Minibinder designs against a Chryseobacterium thermonuclease family protein

The binder covered a surface of a Chryseobacterium thermonuclease family protein made of two loops and parts of two helices. The loops offered mostly prolines, glycines and hydrophobic side chains, while the helices were more polar. The binder, a 65-residue minibinder with three helices, lay against this surface mainly through helices 1 and 2. Nothing here was measured: the structures and outcomes were all computed.

Target sequence, possibly one domain of the protein: MLFLLPISLMAQNSAKVIGIKDGDTILVLLSDKSQKTLRLAEVDCPESGQPFGKNAKQYTSDQVFGKTIKFIQTDVDRYGRTIAKVYYGNEKYLSEEIIRAGLGW

Starting binder: DEERKRLHKESDRFSDEVMEKRRNGDPGKNEKRIRRYFRRSYRFARRKDYKLALRYLNRAMKLLD

Backbone model:
Amino acid sequence: MLFLLPISLMAQNSAKVIGIKDGDTILVLLSDKSQKTLRLAEVDCPESGQPFGKNAKQYTSDQVFGKTIKFIQTDVDRYGRTIAKVYYGNEKYLSEEIIRAGLGW
Amino acid sequence: DEERKRLHKESDRFSDEVMEKRRNGDPGKNEKRIRRYFRRSYRFARRKDYKLALRYLNRAMKLLD
């Protein structure tokens, strides 16, 4: 039993950010040319049609739009969206940066 | 509901003004204070205190010039 623990280096997927749906939801293009909507793990932003929604969306766009990011899927929500931790630049965690900017909880 | 709609409109305007200042190369002189007031505005909005949220948003907006 103990000898069957996988040595897993959690594979980070690389993708290009091609859209921002709201502050905590982005559209990415994978290397196989498929598209995937990522819901950011560990952060909640106001929705686009609500107060502060545009502010959060603009912040996320400023940070990652058009960039290649790395993401790790952590879950699928009850609506079928991929929940992921997103990393960009050198060691930046997007959800944490949004919270530090005061645009997420 | 009128206050919530007003807050939505004003928060959109705040975003537009920040973007315009960036396009014009204007450095954010009061960035820390603006961010502090903006966060406070959002916290009150989450509690549905839209009047107080608007008050702090207006403070942030005044610091943009």

Each design was made from, and compared with, the best one so far, called the parent. Edits always refer to binder residues.

1. D12W/M19R changed two helix 1 residues, D12 lying against target K54 and M19 against target Q58. The predicted effect was weaker binding. The variant could not be placed reliably on the target, so its contacts were unknown. Removing an acid and adding a base near a target lysine may have been unfavorable, as may the bulk of tryptophan. The starting binder remained the parent.

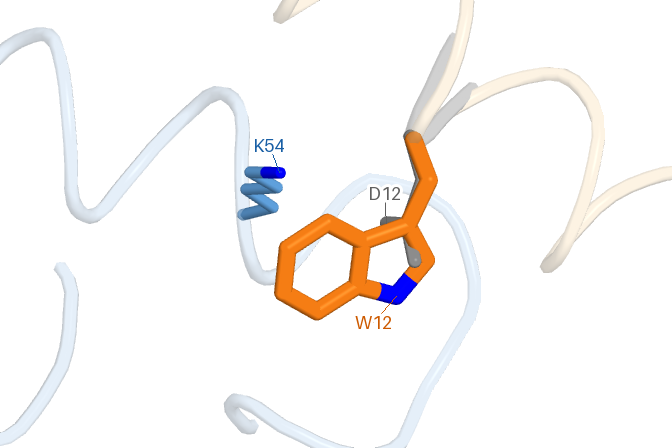
D12W near target K54, laid onto the parent's pose, with the old side chain gray, the new one orange and target residues blue. In every panel, a dashed line is a polar contact in that particular model; the text counts only contacts that most of the models share.

2. S41Y/R46L altered helix 2, where S41 touched target F52 and R46 rested on target W105. The pair was predicted to make the binder less potent at binding the target and was dropped. No dependable pose emerged. Tyrosine may have been too large for the serine's place, or leucine may have covered the tryptophan less well than a long arginine.

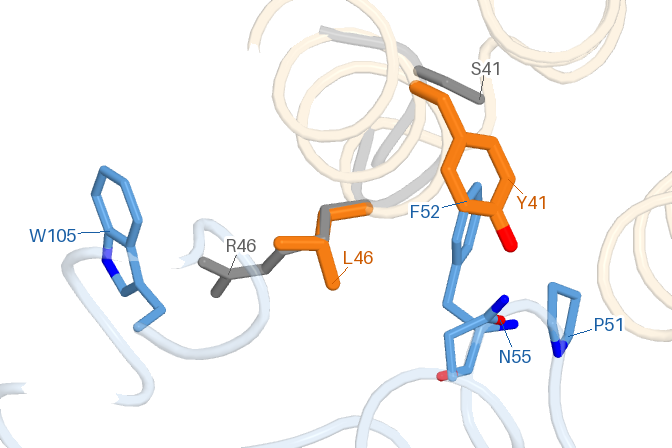
S41Y/R46L laid onto the parent's pose, with target P51, F52, N55 and W105.

3. F14R/L57F replaced two peripheral residues: F14 in helix 1 grazed target N55, and L57 in helix 3 grazed target F52. Modelled recognition of the target was poorer, and the parent stayed. The binding mode was uncertain, and such faint original contacts did not explain the loss. The edits may have disturbed packing among the binder's own helices.

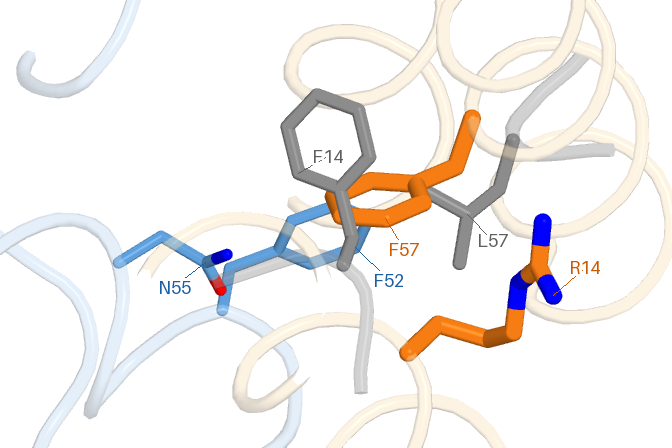
F14R/L57F laid onto the parent's pose, beside target F52 and N55.

4. L7K/R22Y acted near both ends of helix 1. L7 packed against target P51 and F52, and R22 formed a salt bridge with target D62. Binding was expected to weaken, so neither edit was kept. The model gave no trustworthy complex. Either edit was a plausible cause, since lysine brought a charge to two nonpolar rings and tyrosine could not form the salt bridge.

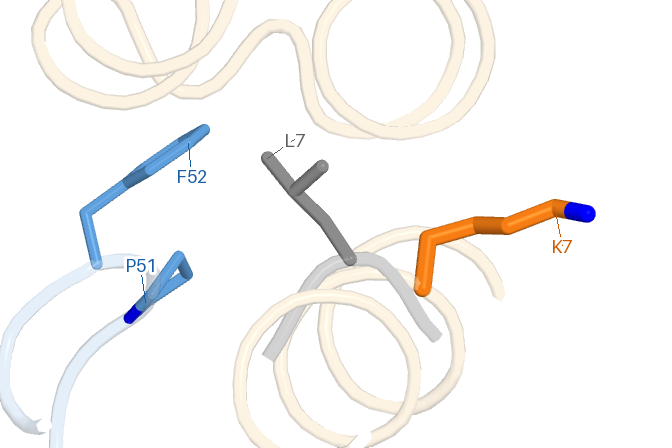
L7K laid onto the parent's pose, next to target P51 and F52.

5. R4Y/S11E replaced R4, which hydrogen-bonded to target Q50 and lay on P51, and S11, which sat against target F52. The S11 side chain hydrogen-bonded to the backbone of that phenylalanine, and its own backbone to target N55. The edits were predicted to lower binding potency and were not carried forward. The pose was unresolved. A long, charged glutamate probably fitted badly so close to the target backbone, although the two edits were not separated.

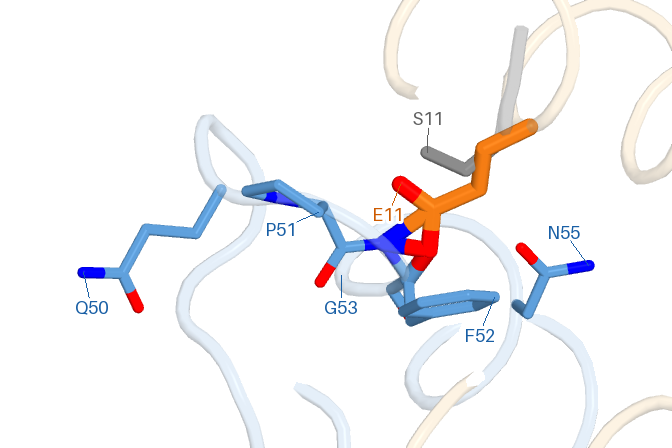
S11E with the target loop from Q50 to G53 and with N55.

6. S11D/F38Y put a shorter acid in place of the same serine and added a hydroxyl to F38, which nestled among target F52, N55 and L103. Predicted recognition was poorer, leaving the parent unchanged. Again the complex could not be modelled with confidence. Both acids at position 11 had now appeared in designs predicted to be weaker, consistent with a cost for burying charge there, but the new hydroxyl may also have lacked room.

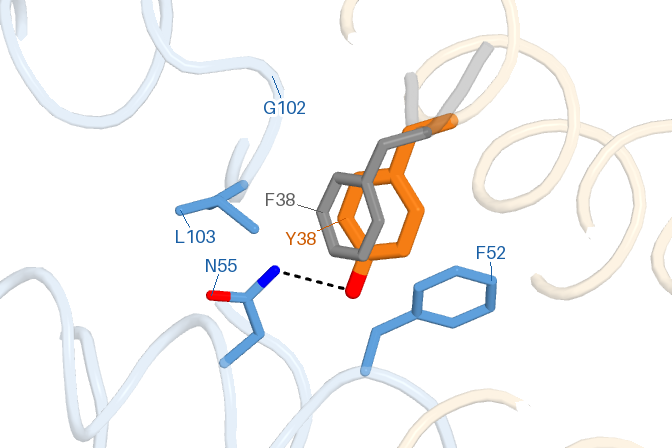
F38Y among target F52, N55, G102 and L103.

7. S15L/R39K changed S15, which touched target K54 and N55, and R39, which lay on target G102. The predicted effect was much stronger binding, and this design became the parent. L15 kept both contacts and reached target Q58, probably covering the nonpolar stems of these polar side chains better than serine had. K39 hydrogen-bonded to the backbone of target R100 and packed against A101 and G102. Elsewhere, the salt bridge to target K54 passed from binder D16 to D12, and binder Y42 gained contact with target G102. Binder R35 and S41 lost their packing on target A101 and F52, respectively. The gain could not be assigned to either edit alone.

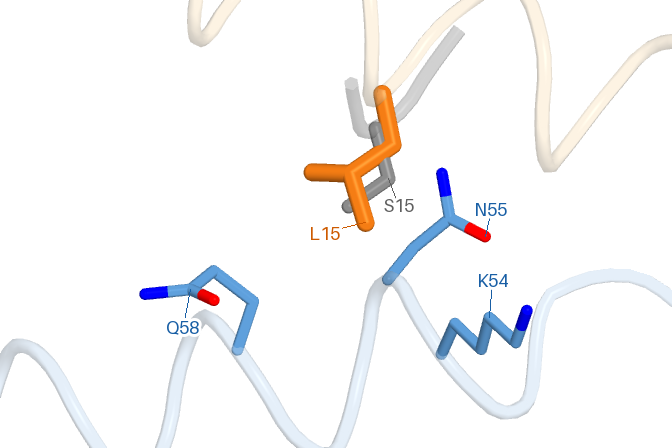
S15L alongside target K54, N55 and Q58.

8. R4Y/Y42F revisited R4, still on target Q50 and P51, and removed the hydroxyl from Y42, which spanned target P46, F52, G102, L103 and G104. The pair was predicted to make the binder far more potent at binding, and both edits were carried forward. Y4 gave up the hydrogen bond to Q50 but stayed on P51, a proline being a good partner for an aromatic ring. F42 kept all the tyrosine's contacts and added target W105, perhaps settling better into this largely nonpolar hollow without a hydroxyl. The presence of R4Y here also cast more suspicion on S11E in design 5.

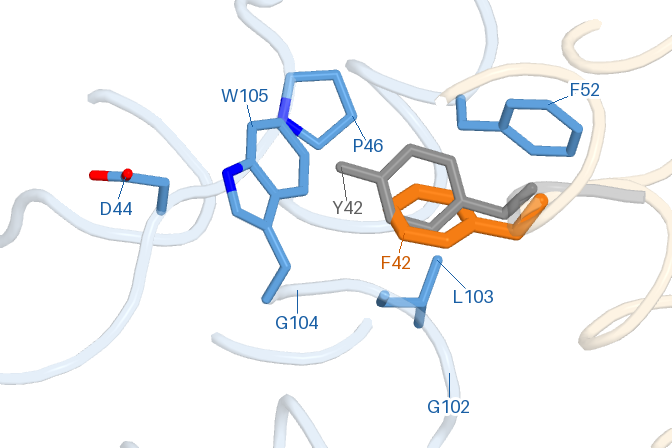
Y42F with target P46, F52 and G102 through W105.

9. S41R/F42I changed S41, by now only brushing target F52, and F42, which filled the hollow between the target loops. Computed recognition was far poorer, and design 8 remained the parent. No reliable pose was found. A short, branched isoleucine probably could not span the hollow as a ring did, though the large arginine next door may have contributed.

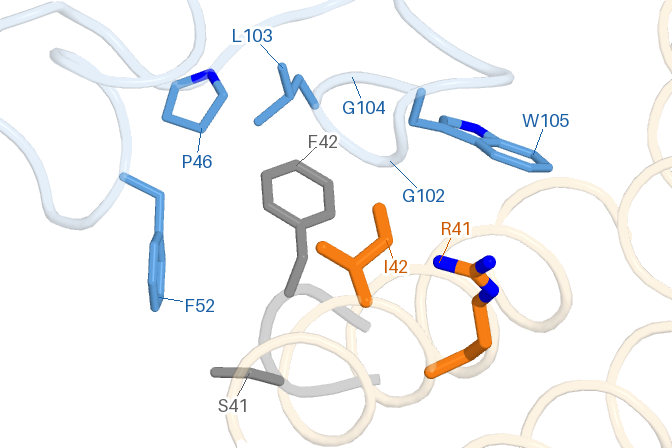
S41R/F42I facing target P46, F52 and G102 through W105.

10. L7F/F14M enlarged L7, on target P51 and F52, and replaced F14, at the fringe of target N55. Binding was expected to be much weaker, and the edits were discarded. The variant had no well-defined position on the target. Together with design 4, this suggested that position 7 needed leucine's shape as well as its hydrophobicity. However, both substitutions for F14 had also come in designs predicted to be weaker, so that residue may have mattered too.

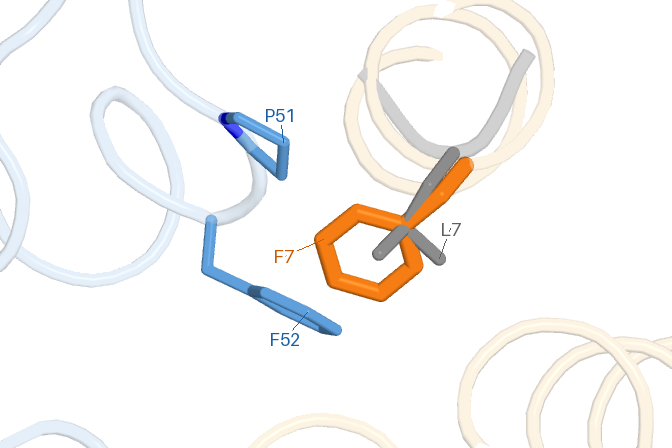
L7F laid onto the parent's pose, against target P51 and F52.

11. F42L/R46F exchanged the ring in the hollow for leucine and put a ring in place of R46, on target W105. The modelled binder was far less potent at binding, so the parent stood. F46 still packed on W105, but L42 held only target F52 and L103, losing P46, G102, G104 and W105. This pointed to position 42, where leucine apparently lacked the reach and flat face needed to cover both loops.

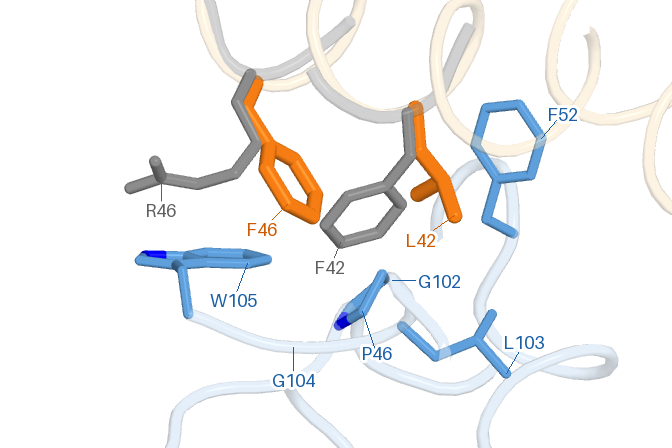
F42L/R46F with target P46, F52 and G102 through W105.

12. F42G/L57I removed the side chain from the hollow altogether and altered L57, which scarcely met target F52. Predicted recognition was much poorer, and neither edit was retained. The model did not settle on a credible complex. Glycine would have left the hollow empty and may have loosened helix 2, in keeping with the results for the other nonaromatic residues at position 42.

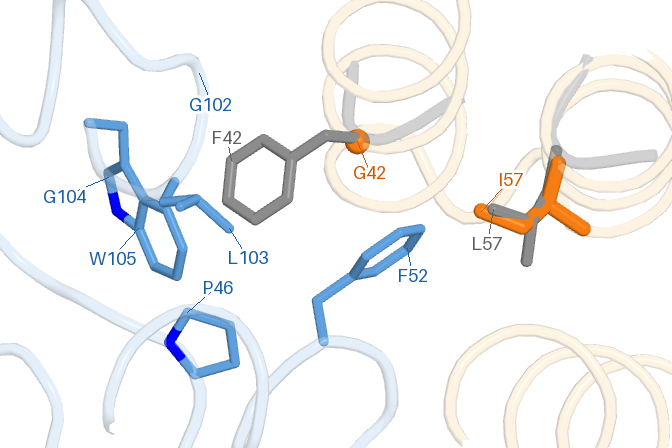
F42G/L57I laid onto the parent's pose, with target P46, F52 and G102 through W105.

13. S11T/A45Y added a methyl group to S11, with its hydrogen bonds to target F52 and N55, and enlarged A45, which touched target F52. The computed effect was stronger binding, and the variant became the parent. T11 preserved both hydrogen bonds and the packing on F52, presumably because, unlike the acids, it retained a small, neutral hydroxyl side chain. Y45 covered target P51 as well as F52, while binder K39 lost its contact with target G102. The extra nonpolar surface could explain the gain, but neither edit was tested alone.

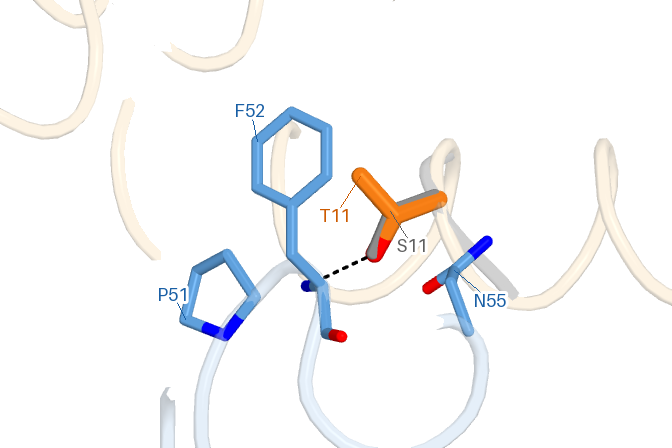
S11T beside target P51, F52 and N55.

14. R22K/D49Q changed R22, the salt-bridge partner of target D62, and D49, a loop residue with no steady target contact. The edits were predicted to reduce binding potency, and design 13 stayed the parent. K22 still paired with D62 and Q49 made no lasting contact, so the contacts did not account for the loss. Arginine's broader charged group may have held the acid better, or D49 may have supported the binder's loop.

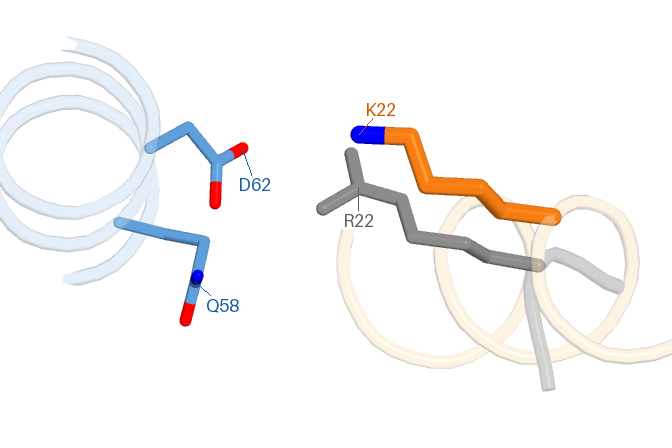
R22K near target Q58 and D62.

15. H8G/L57I removed the side chain of H8, which lay across target G49, Q50 and P51, and changed L57, by then out of steady contact with the target. Modelled recognition was essentially intact, and with no clear gain the parent was kept. G8 only grazed P51, and I57 only grazed target F52. The histidine's contacts therefore seemed to contribute little. The apparent tolerance of L57I also made F42G the likelier cause of the loss in design 12.

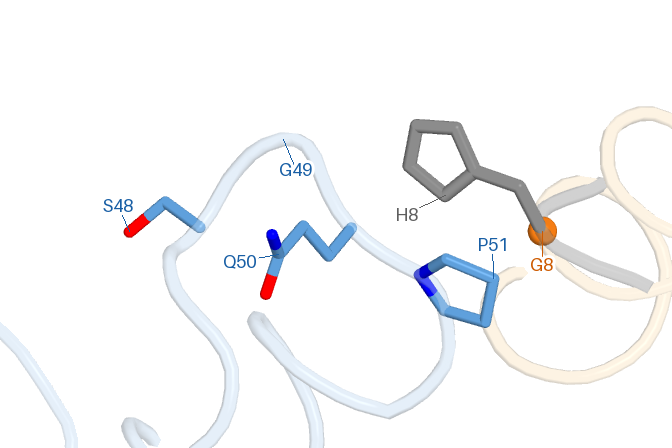
H8G along target S48, G49, Q50 and P51.

16. Y4V/F38M replaced two aromatic residues, Y4 on target P51 and F38 among target F52, N55 and L103. Binding was expected to become far weaker, and the edits were dropped. No confident placement was obtained. Valine may have been too short to cover the proline, and flexible methionine may have fitted less snugly than a ring. The loss could have come from either.

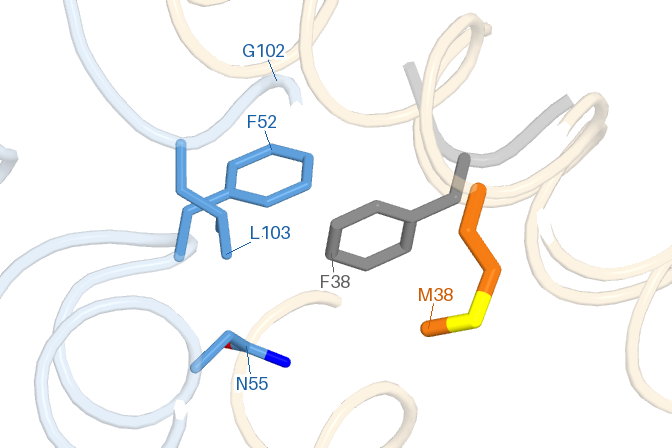
F38M laid onto the parent's pose, with target F52, N55, G102 and L103.

The best overall was design 13, which carried R4Y/S11T/S15L/R39K/Y42F/A45Y. Its interface was modelled with confidence, and its predicted binding was far stronger than that of the starting binder.

Final binder: DEEYKRLHKETDRFLDEVMEKRRNGDPGKNEKRIRRYFKRSFRFYRRKDYKLALRYLNRAMKLLD

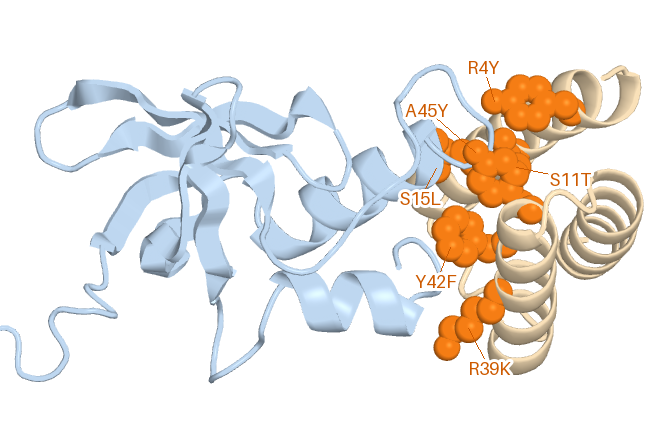
The final complex, with the target pale blue, the binder pale orange and side chains that differ from the start shown as orange spheres.

For this target, the predictions favored close, mostly nonpolar packing around its P51 and F52 and in the hollow running from its P46 to W105. The clearest preference was for an aromatic ring at binder position 42, with phenylalanine in the best designs and isoleucine, leucine and glycine all in ones predicted to be much weaker. Around it, the favored binder had F38 and L7 against target F52, tyrosines at 4 and 45 on target P51, and a small hydroxyl side chain at 11 bonded to the target backbone.

Farther out, the predictions favored binder L15 across target K54, N55 and Q58, K39 at the backbone of target R100, and R46 on target W105. Binder D12 and R22 supplied opposite charges for target K54 and D62, while H8 appeared dispensable. The predictions argued for avoiding acids at 11, charge or extra bulk at 7, large residues at 41, and replacement of F14 or F38. Because every design carried a pair of edits, each of these single-position preferences remained an inference.